# Fitting a minibinder to Cas9, mutation by mutation

A histidine stands out from a helix of the target, with a tyrosine beside it and a tryptophan on another helix of the same site. The target is a segment of the CRISPR-associated endonuclease Cas9 from Eubacteriales, and its partner is a 90-residue minibinder that meets it mostly with beta strands.

Target sequence: MSRKKLNQSERKKIFNKTDGHCAYCGTELEFGKMQIDHIVPISRGGEDDEKNMIAACRSCNHYKSTLFLEEFRSEIEKWHQRLMRDSVTYKNAIRYGVVEHKSKEIVFYFETIQ

Starting binder sequence: MPLQVSPGVTVTEIEYDDEDVDAFLLEFRGYRFRAYAFEDDDGLWMVVVRYIDDDGREHDALSDGRIIRAYIGDEVIPFTTEYTPRHRRR

Here is the predicted structure of the unmutated complex.
Amino acid sequence: MSRKKLNQSERKKIFNKTDGHCAYCGTELEFGKMQIDHIVPISRGGEDDEKNMIAACRSCNHYKSTLFLEEFRSEIEKWHQRLMRDSVTYKNAIRYGVVEHKSKEIVFYFETIQ
Amino acid sequence: MPLQVSPGVTVTEIEYDDEDVDAFLLEFRGYRFRAYAFEDDDGLWMVVVRYIDDDGREHDALSDGRIIRAYIGDEVIPFTTEYTPRHRRR
Repeated sequence: MSRKKLNQSERKKIFNKTDGHCAYCGTELEFGKMQIDHIVPISRGGEDDEKNMIAACRSCNHYKSTLFLEEFRSEIEKWHQRLMRDSVTYKNAIRYGVVEHKSKEIVFYFETIQ
Repeated sequence: MPLQVSPGVTVTEIEYDDEDVDAFLLEFRGYRFRAYAFEDDDGLWMVVVRYIDDDGREHDALSDGRIIRAYIGDEVIPFTTEYTPRHRRR
């Protein structure tokens, strides 16, 4: 969800901020398919300028949507306990080692390369 | 209407966007929600649902396939959504 059209040079600058990876989940991006996310959502008072822009995959871009960064982190941190309570499949996936729950804190990719 | 919902859920506003996402405002049991339907990078259609509290803040709802669970205070509000793409993307 972009408000401002960026030329290819501007898009490349944003792409390189996180070395061609989604700023949130860290998946490798194809430059032509990169989404530009506003870290502070425009609808929540964010500026429409490069400082507030970062590269994201479609899934993270749309999943974060209009959340502030810490709201996004907080929601993700609730998933394990909610799934363990409410999803028999997830609970069994954990029990049988098909899925492994990793440590408690969610750290976004862009936070690991600063 | 491309978003099917379980009984009692009302779709109160719709915004279609062929380039990005379809967005739906929902009401159920006095609560408001927003649903976003989009195709991810792998071609999988996704529906993300958010609870909208009285202050207008959005909270993530657990989405497990078509089953939605919204966590509001100590209450879990369950419903279903099923999105059918309005046209096949090429």

No experiment stands behind the structures or binding outcomes here; all are computed predictions. Each trial mutates the running best, initially the starting design, and is compared with it. Mutations always refer to the binder.

## Trial 1: R50H + D60L

Does R50H + D60L disrupt the binder's association with the target?

Result: No, predicted association is greatly promoted. On strand 6, the binder's Asp60 hydrogen-bonds to target Tyr63 and Trp79, but holds its negative charge close to target Glu75. Leucine removes that repulsion and lies against both aromatic rings. On strand 5, His50 keeps the arginine's hydrogen bond to the backbone of target Tyr63, and trades contact with target Leu67 for a bond to the backbone of target His62. Either mutation could account for the gain, and both are carried forward.

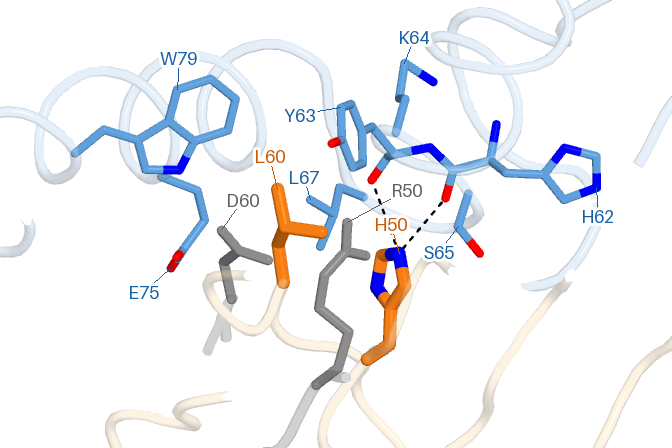
D60L and R50H, with old side chains in gray, new ones in orange, and target residues including His62, Tyr63, Glu75 and Trp79 in blue. Throughout, dashed lines are the polar contacts of just the one model drawn; a bond that most other predictions lack is treated as absent in the text.

## Trial 2: R57E + L60R

Is R57E + L60R favourable or unfavourable for binding?

Result: Strongly unfavourable, in the prediction. The variant cannot be placed reliably on the target, so only the old contacts offer clues. Glutamate might be expected to relieve the repulsion between binder Arg57 and target Arg44. Arginine at binder position 60, however, puts a long, charged chain where leucine meets target Tyr63 and Trp79. That is a plausible cause, though it is not tested alone. Neither mutation is kept.

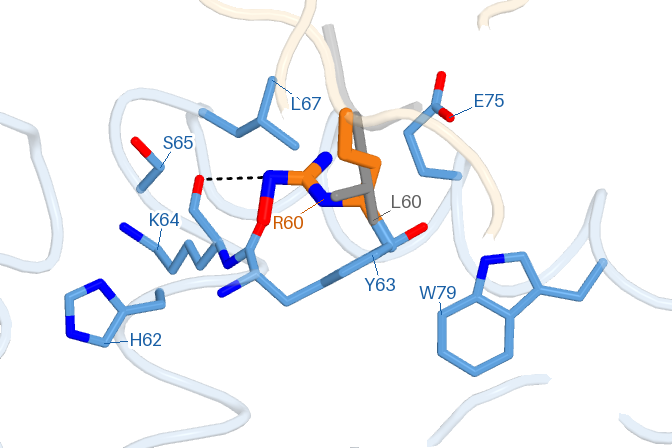
L60R, with target residues including Tyr63, Leu67, Glu75 and Trp79.

## Trial 3: M46E

Does M46E do anything to binding at all?

Result: Yes, it strengthens predicted binding. Met46, on the binder's strand 5, only grazes target Ser59 and Tyr63, whereas glutamate hydrogen-bonds to both. A carboxylate is a good acceptor for hydroxyl groups, which probably explains the gain. Target Trp79 also changes partners, from binder Leu60 to binder Leu62. M46E joins the running best.

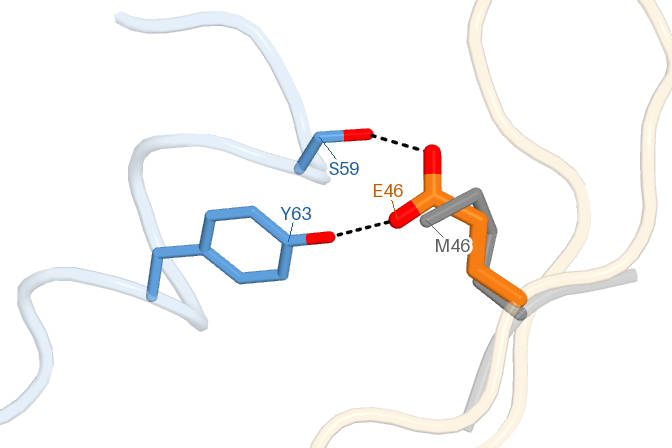
M46E beside target Ser59 and Tyr63.

## Trial 4: F38Y

Would F38Y tighten or loosen the grip on the target?

Result: It loosens the predicted grip sharply. Phe38, on the binder's strand 4, rests against target Arg58, Ser59 and His62, and tyrosine touches the same residues. Target His62 loses contact with binder Tyr36 and Val48, while other contacts form. These shifts do not clearly explain so large a drop; perhaps the added hydroxyl lacks room or a partner. Phe38 stays.

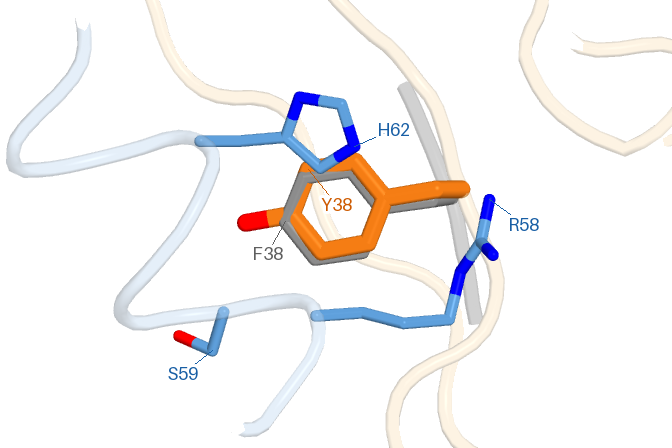
F38Y among target Arg58, Ser59 and His62.

## Trial 5: V21M + E58Q

In what direction, if any, would V21M + E58Q move binding?

Result: No direction; predicted binding stays about where it is. The binder's Gln58 keeps the glutamate's hydrogen bond to target Ser65, a bond that needs no charge. Its loop residue 21 moves from target Arg58 to His62. Nearby, binder Asp20 gains bonds to those target residues as Tyr16 and Asp18 lose theirs, so the changes may cancel. The running best is unchanged.

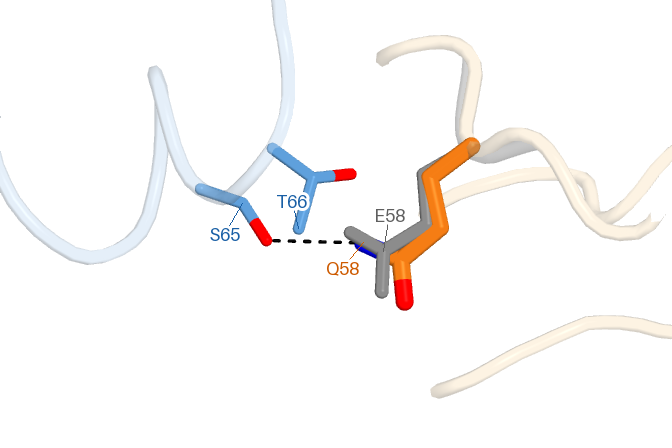
E58Q next to target Ser65 and Thr66.

## Trial 6: V21M + Y71R

Which binds the target more strongly, V21M + Y71R or the running best?

Result: The running best is predicted to bind far more strongly. No dependable bound arrangement emerges for the variant. Tyr71, on the binder's strand 8, normally leans on target Arg82 and hydrogen-bonds to target Asp86, so an arginine here could bring like charges together. Because V21M is tolerated in trial 5, suspicion falls on Y71R, without proof. Both are dropped.

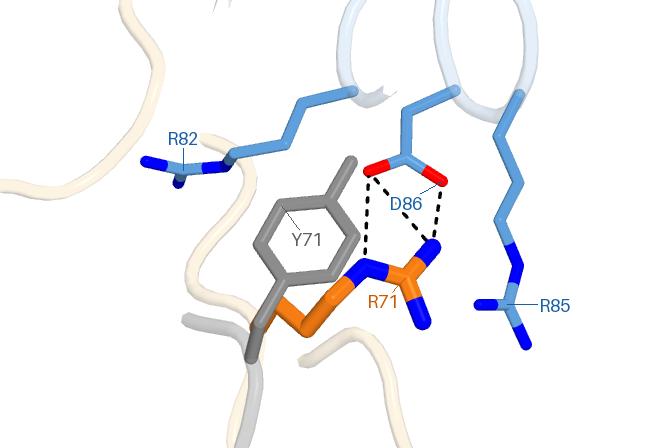
Y71R with target Arg82, Arg85 and Asp86.

## Trial 7: R57F + L62F

Does R57F + L62F disrupt association with the target?

Result: Yes, modelled association is weakened. Binder Phe57 replaces a repulsion from target Arg44 with a packing contact, which looks helpful. On strand 7, however, the binder's Leu62 touches target Trp79, Arg82 and Leu83, while phenylalanine reaches only Leu83. Binder Asp64 also loses its contact with that leucine. The rigid ring at position 62 may fit poorly, although the paired mutations cannot be separated. Neither is kept.

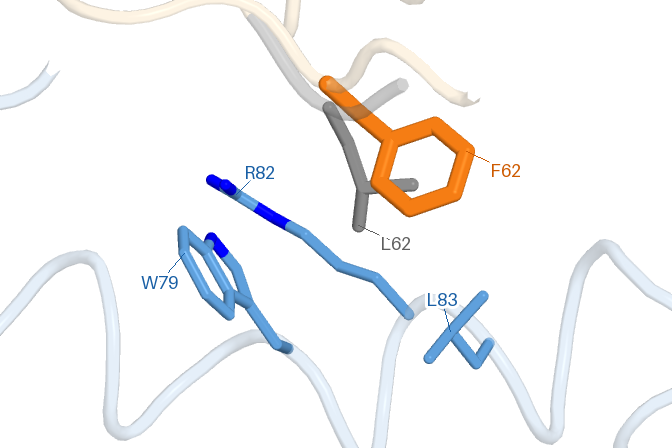
L62F near target Trp79, Arg82 and Leu83.

## Trial 8: Y36L

Is Y36L favourable or unfavourable for binding?

Result: Favourable, as computed. On the binder's strand 4, tyrosine and leucine both contact target His62, so the differences lie elsewhere. Binder Arg34 gains a hydrogen bond to target Ser65, binder Glu39 a backbone bond to target Arg58, and binder Asp41 a contact with target Cys57. Binder Tyr16 and His50 lose their bonds to target His62. The smaller side chain may let the strand settle more comfortably. Y36L is carried forward.

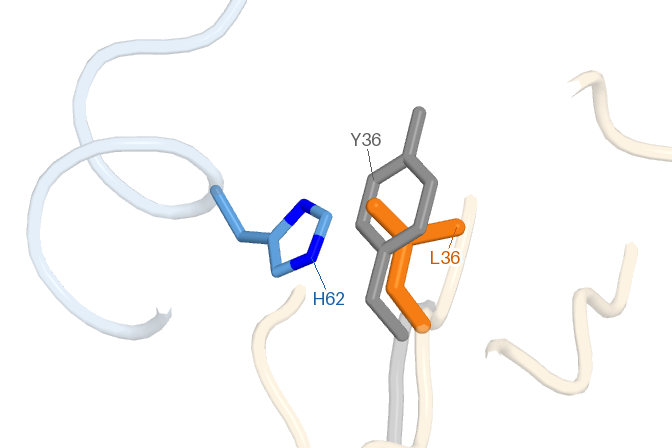
Y36L beside target His62.

## Trial 9: L60F + R69E

Does L60F + R69E do anything to binding?

Result: Yes, it greatly weakens predicted binding. Binder Phe60 keeps leucine's contacts with target Tyr63 and Phe72 and extends to Glu75 and Trp79. On strand 8, the binder's Arg69 lies along target Asp86 and bonds to its backbone; glutamate gives this up and sets one negative charge near another. That repulsion may outweigh the added packing, or the larger ring may itself crowd the site. The pair is discarded.

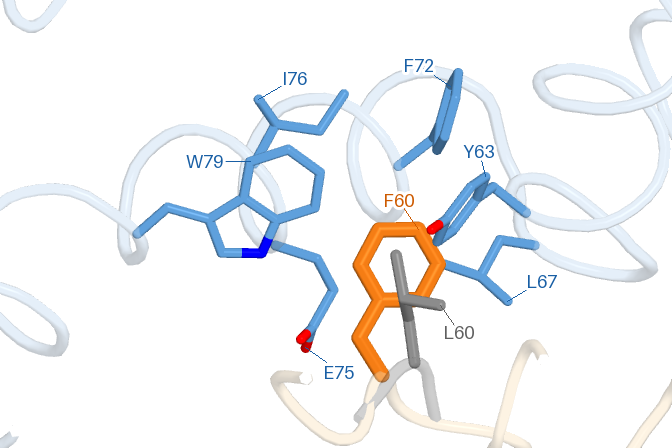
L60F amid target residues including Tyr63, Phe72, Glu75 and Trp79.

## Trial 10: E58S + L62F

Would E58S + L62F tighten or loosen the grip?

Result: It loosens the modelled grip by a wide margin. Glu58, on the binder's strand 6, hydrogen-bonds to target Ser65 and Thr66, but the shorter serine hardly reaches that loop. Binder Phe62 loses leucine's contact with target Arg82, and binder Asp64 lets go of target Leu83 and Ser87. Both mutations may contribute, and the running best stands.

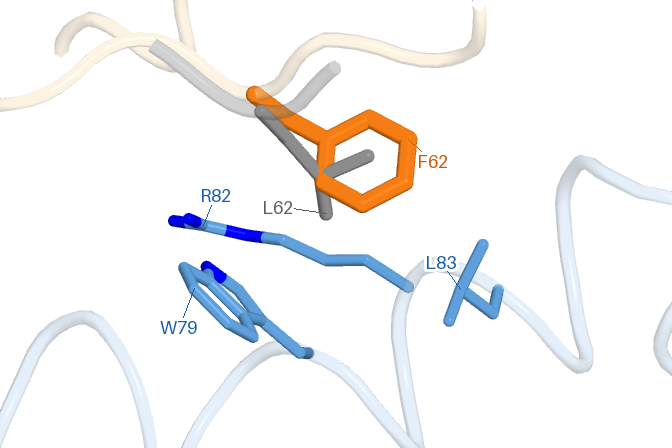
L62F with target Trp79, Arg82 and Leu83.

## Trial 11: L62V

In what direction, if any, would L62V move binding?

Result: None to speak of, in the prediction. Valine retains the contact with target Leu83 but falls short of target Trp79 and Arg82. Losing those contacts therefore seems insufficient to explain the L62F variants. If phenylalanine is harmful, its bulk is the likelier reason, since binder Asp64 is disturbed in both of those variants and not here. Leu62 remains.

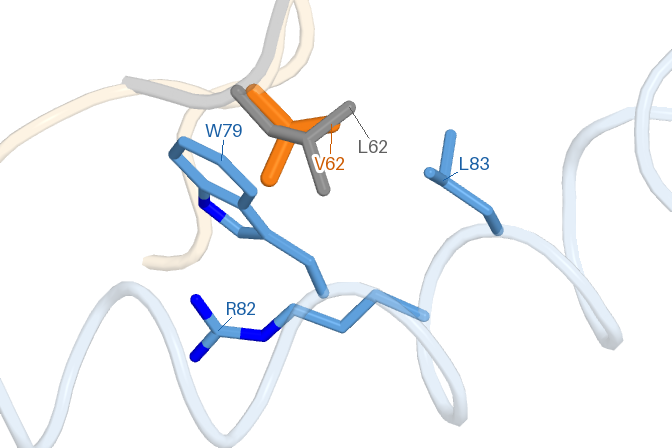
L62V facing target Trp79, Arg82 and Leu83.

## Trial 12: V48I + R57W

Which ranks as the stronger binder, V48I + R57W or the running best?

Result: The running best is expected to bind more strongly. Binder Ile48, on strand 5, touches target His62 and Tyr63 just as valine does, and binder Trp57 lies against target Arg44 without arginine's repulsion. Yet binder Glu46 loses its bond to target Tyr63, and binder Asp64 parts from target Leu83. Extra bulk at either position may nudge the interface out of place. Neither mutation is kept.

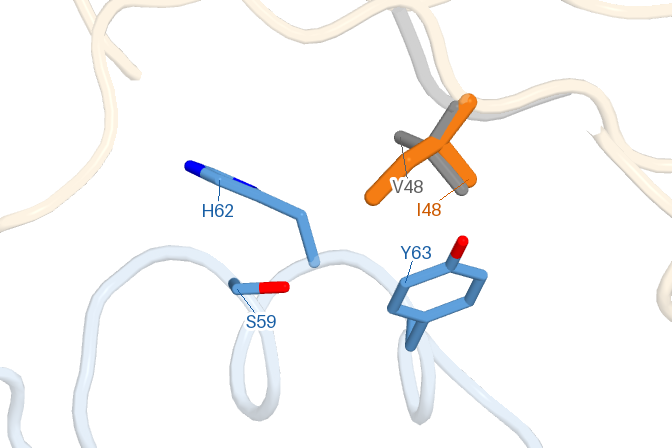
V48I near target Ser59, His62 and Tyr63.

## Trial 13: L62I + S63A

Does L62I + S63A disrupt association?

Result: No, predicted association is essentially unaffected. Isoleucine, as large and as hydrophobic as leucine, keeps the contacts with target Trp79, Arg82 and Leu83. Binder position 63, next along strand 7, has no lasting contact as serine or alanine. Binder Asp64 parts from target Leu83 here too, so that loss need not be costly in itself. The running best stays.

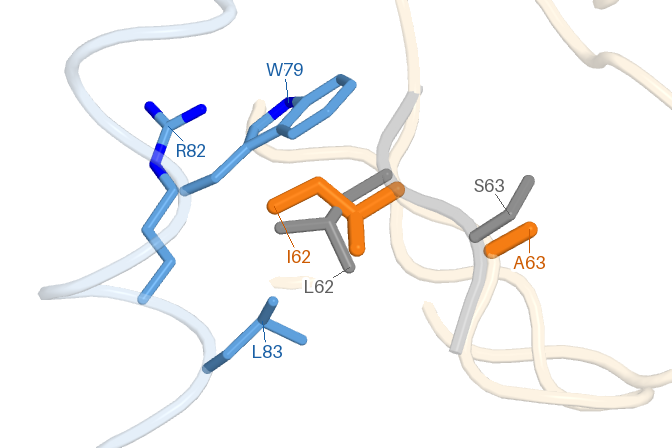
L62I and S63A with target Trp79, Arg82 and Leu83.

## Trial 14: Y16N

Is Y16N favourable or unfavourable for binding?

Result: Neither; it is predicted to be neutral. In the running best, the binder's loop residue Tyr16 only brushes target His62, and asparagine makes no consistent contact. There is apparently little to lose at this position. Y16N is not adopted.

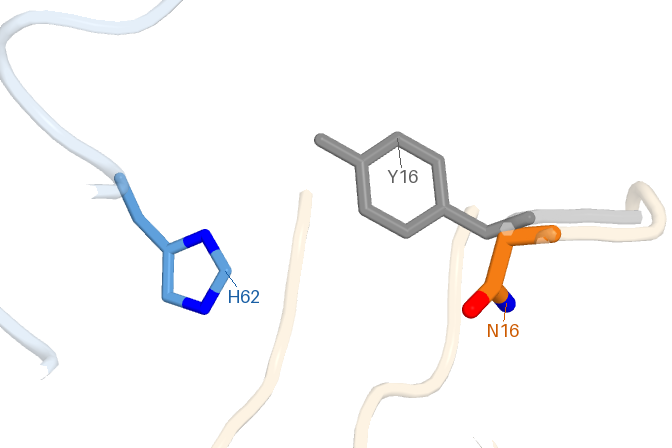
Y16N with target His62.

## Trial 15: F38T

Does F38T have any effect on binding?

Result: Yes, it severely weakens computed binding. Where the binder's phenylalanine spans target Arg58, Ser59 and His62, threonine reaches only His62. Binder Glu46 also loses its bond to target Tyr63, and binder Leu62 leaves target Trp79 and Arg82. Together with F38Y, this suggests a need for a broad, wholly nonpolar side chain. Phe38 is retained.

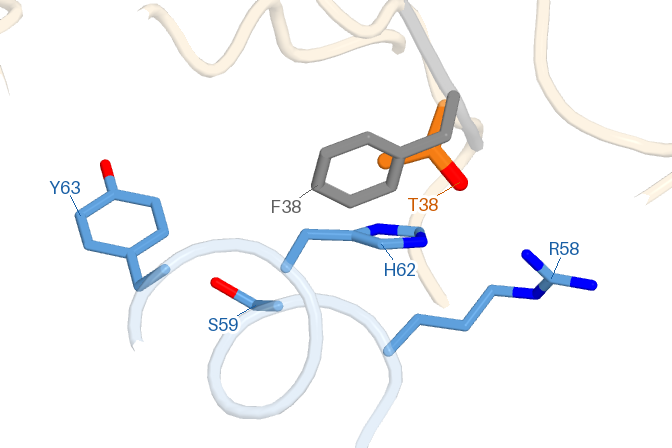
F38T among target Arg58, Ser59, His62 and Tyr63.

## Trial 16: L36R

Would L36R tighten or loosen the grip?

Result: Likely neither; the predicted grip is about the same. Arginine trades leucine's contact with target His62 for a hydrogen bond to target Ser65, which binder Arg34 gives up. Since such different side chains fare alike, the gain in trial 8 may owe more to removing tyrosine's ring than to adding leucine. Leu36 stays.

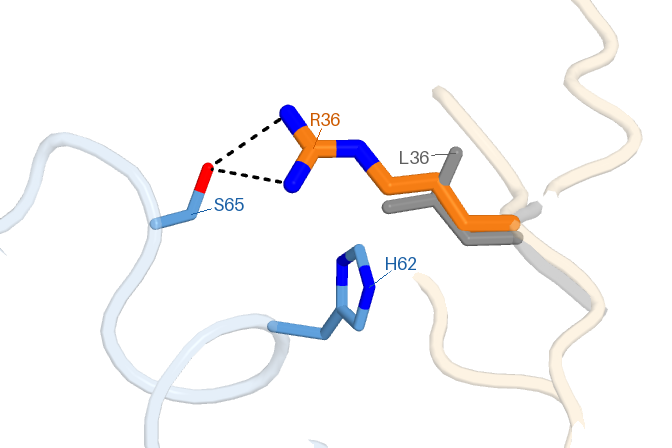
L36R with target His62 and Ser65.

## Trial 17: H50F

In what direction, if any, would H50F move binding?

Result: No clear direction; modelled binding stays put. Phenylalanine sits against target Tyr63 and Ser65 as histidine does, but cannot hydrogen-bond to the Tyr63 backbone. Binder Glu58 loses its bond to target Ser65, while binder Phe38 gains contact with target Tyr63. A ring's packing seems sufficient at position 50. The running best keeps His50.

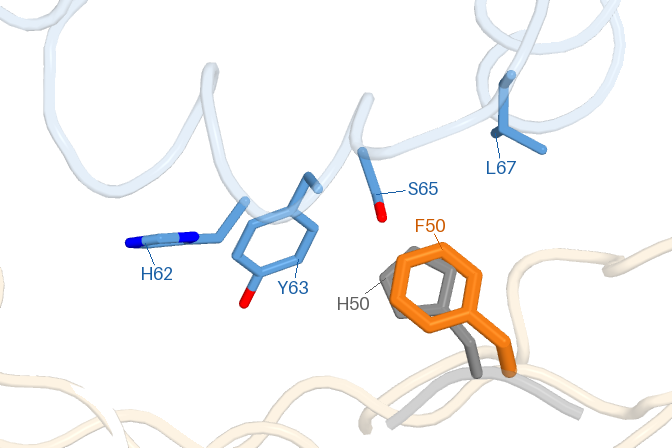
H50F near target His62, Tyr63, Ser65 and Leu67.

## The overall best design

The best design is the variant from trial 8, which carries Y36L + M46E + R50H + D60L. It is predicted to bind far better than the start, and its interface is modelled with confidence.

Final binder sequence: MPLQVSPGVTVTEIEYDDEDVDAFLLEFRGYRFRALAFEDDDGLWEVVVHYIDDDGREHLALSDGRIIRAYIGDEVIPFTTEYTPRHRRR

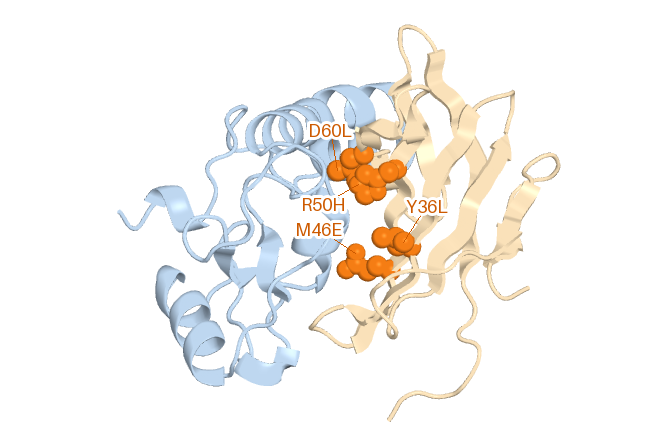
The whole final complex, with the target in pale blue, the binder in pale orange, and side chains that differ from the start as orange spheres.

## What this target wants from a binder

Along the target helix bearing Arg58, Ser59, His62 and Tyr63, the predictions favour phenylalanine at binder position 38, where both tyrosine and threonine cost heavily, and glutamate at 46 to accept hydrogen bonds. Leucine or arginine at 36 appears preferable to tyrosine, and either histidine or phenylalanine serves at 50. Toward target Trp79 and Leu83, binder position 62 accepts leucine, isoleucine or valine.

The other preferences come from paired mutations and are less certain. The predictions favour leucine at binder position 60, among the target's aromatic rings, valine at 48, and a polar side chain at 58 long enough to reach target Ser65. They also favour keeping binder Arg69 and Tyr71 against target Asp86 and Arg82. They suggest avoiding a charge at 60, an acid at 69, arginine at 71 and phenylalanine at 62. Replacing binder Arg57 never accompanies a predicted gain, despite its closeness to target Arg44, so an apparent local improvement should always be weighed against the rest of the interface.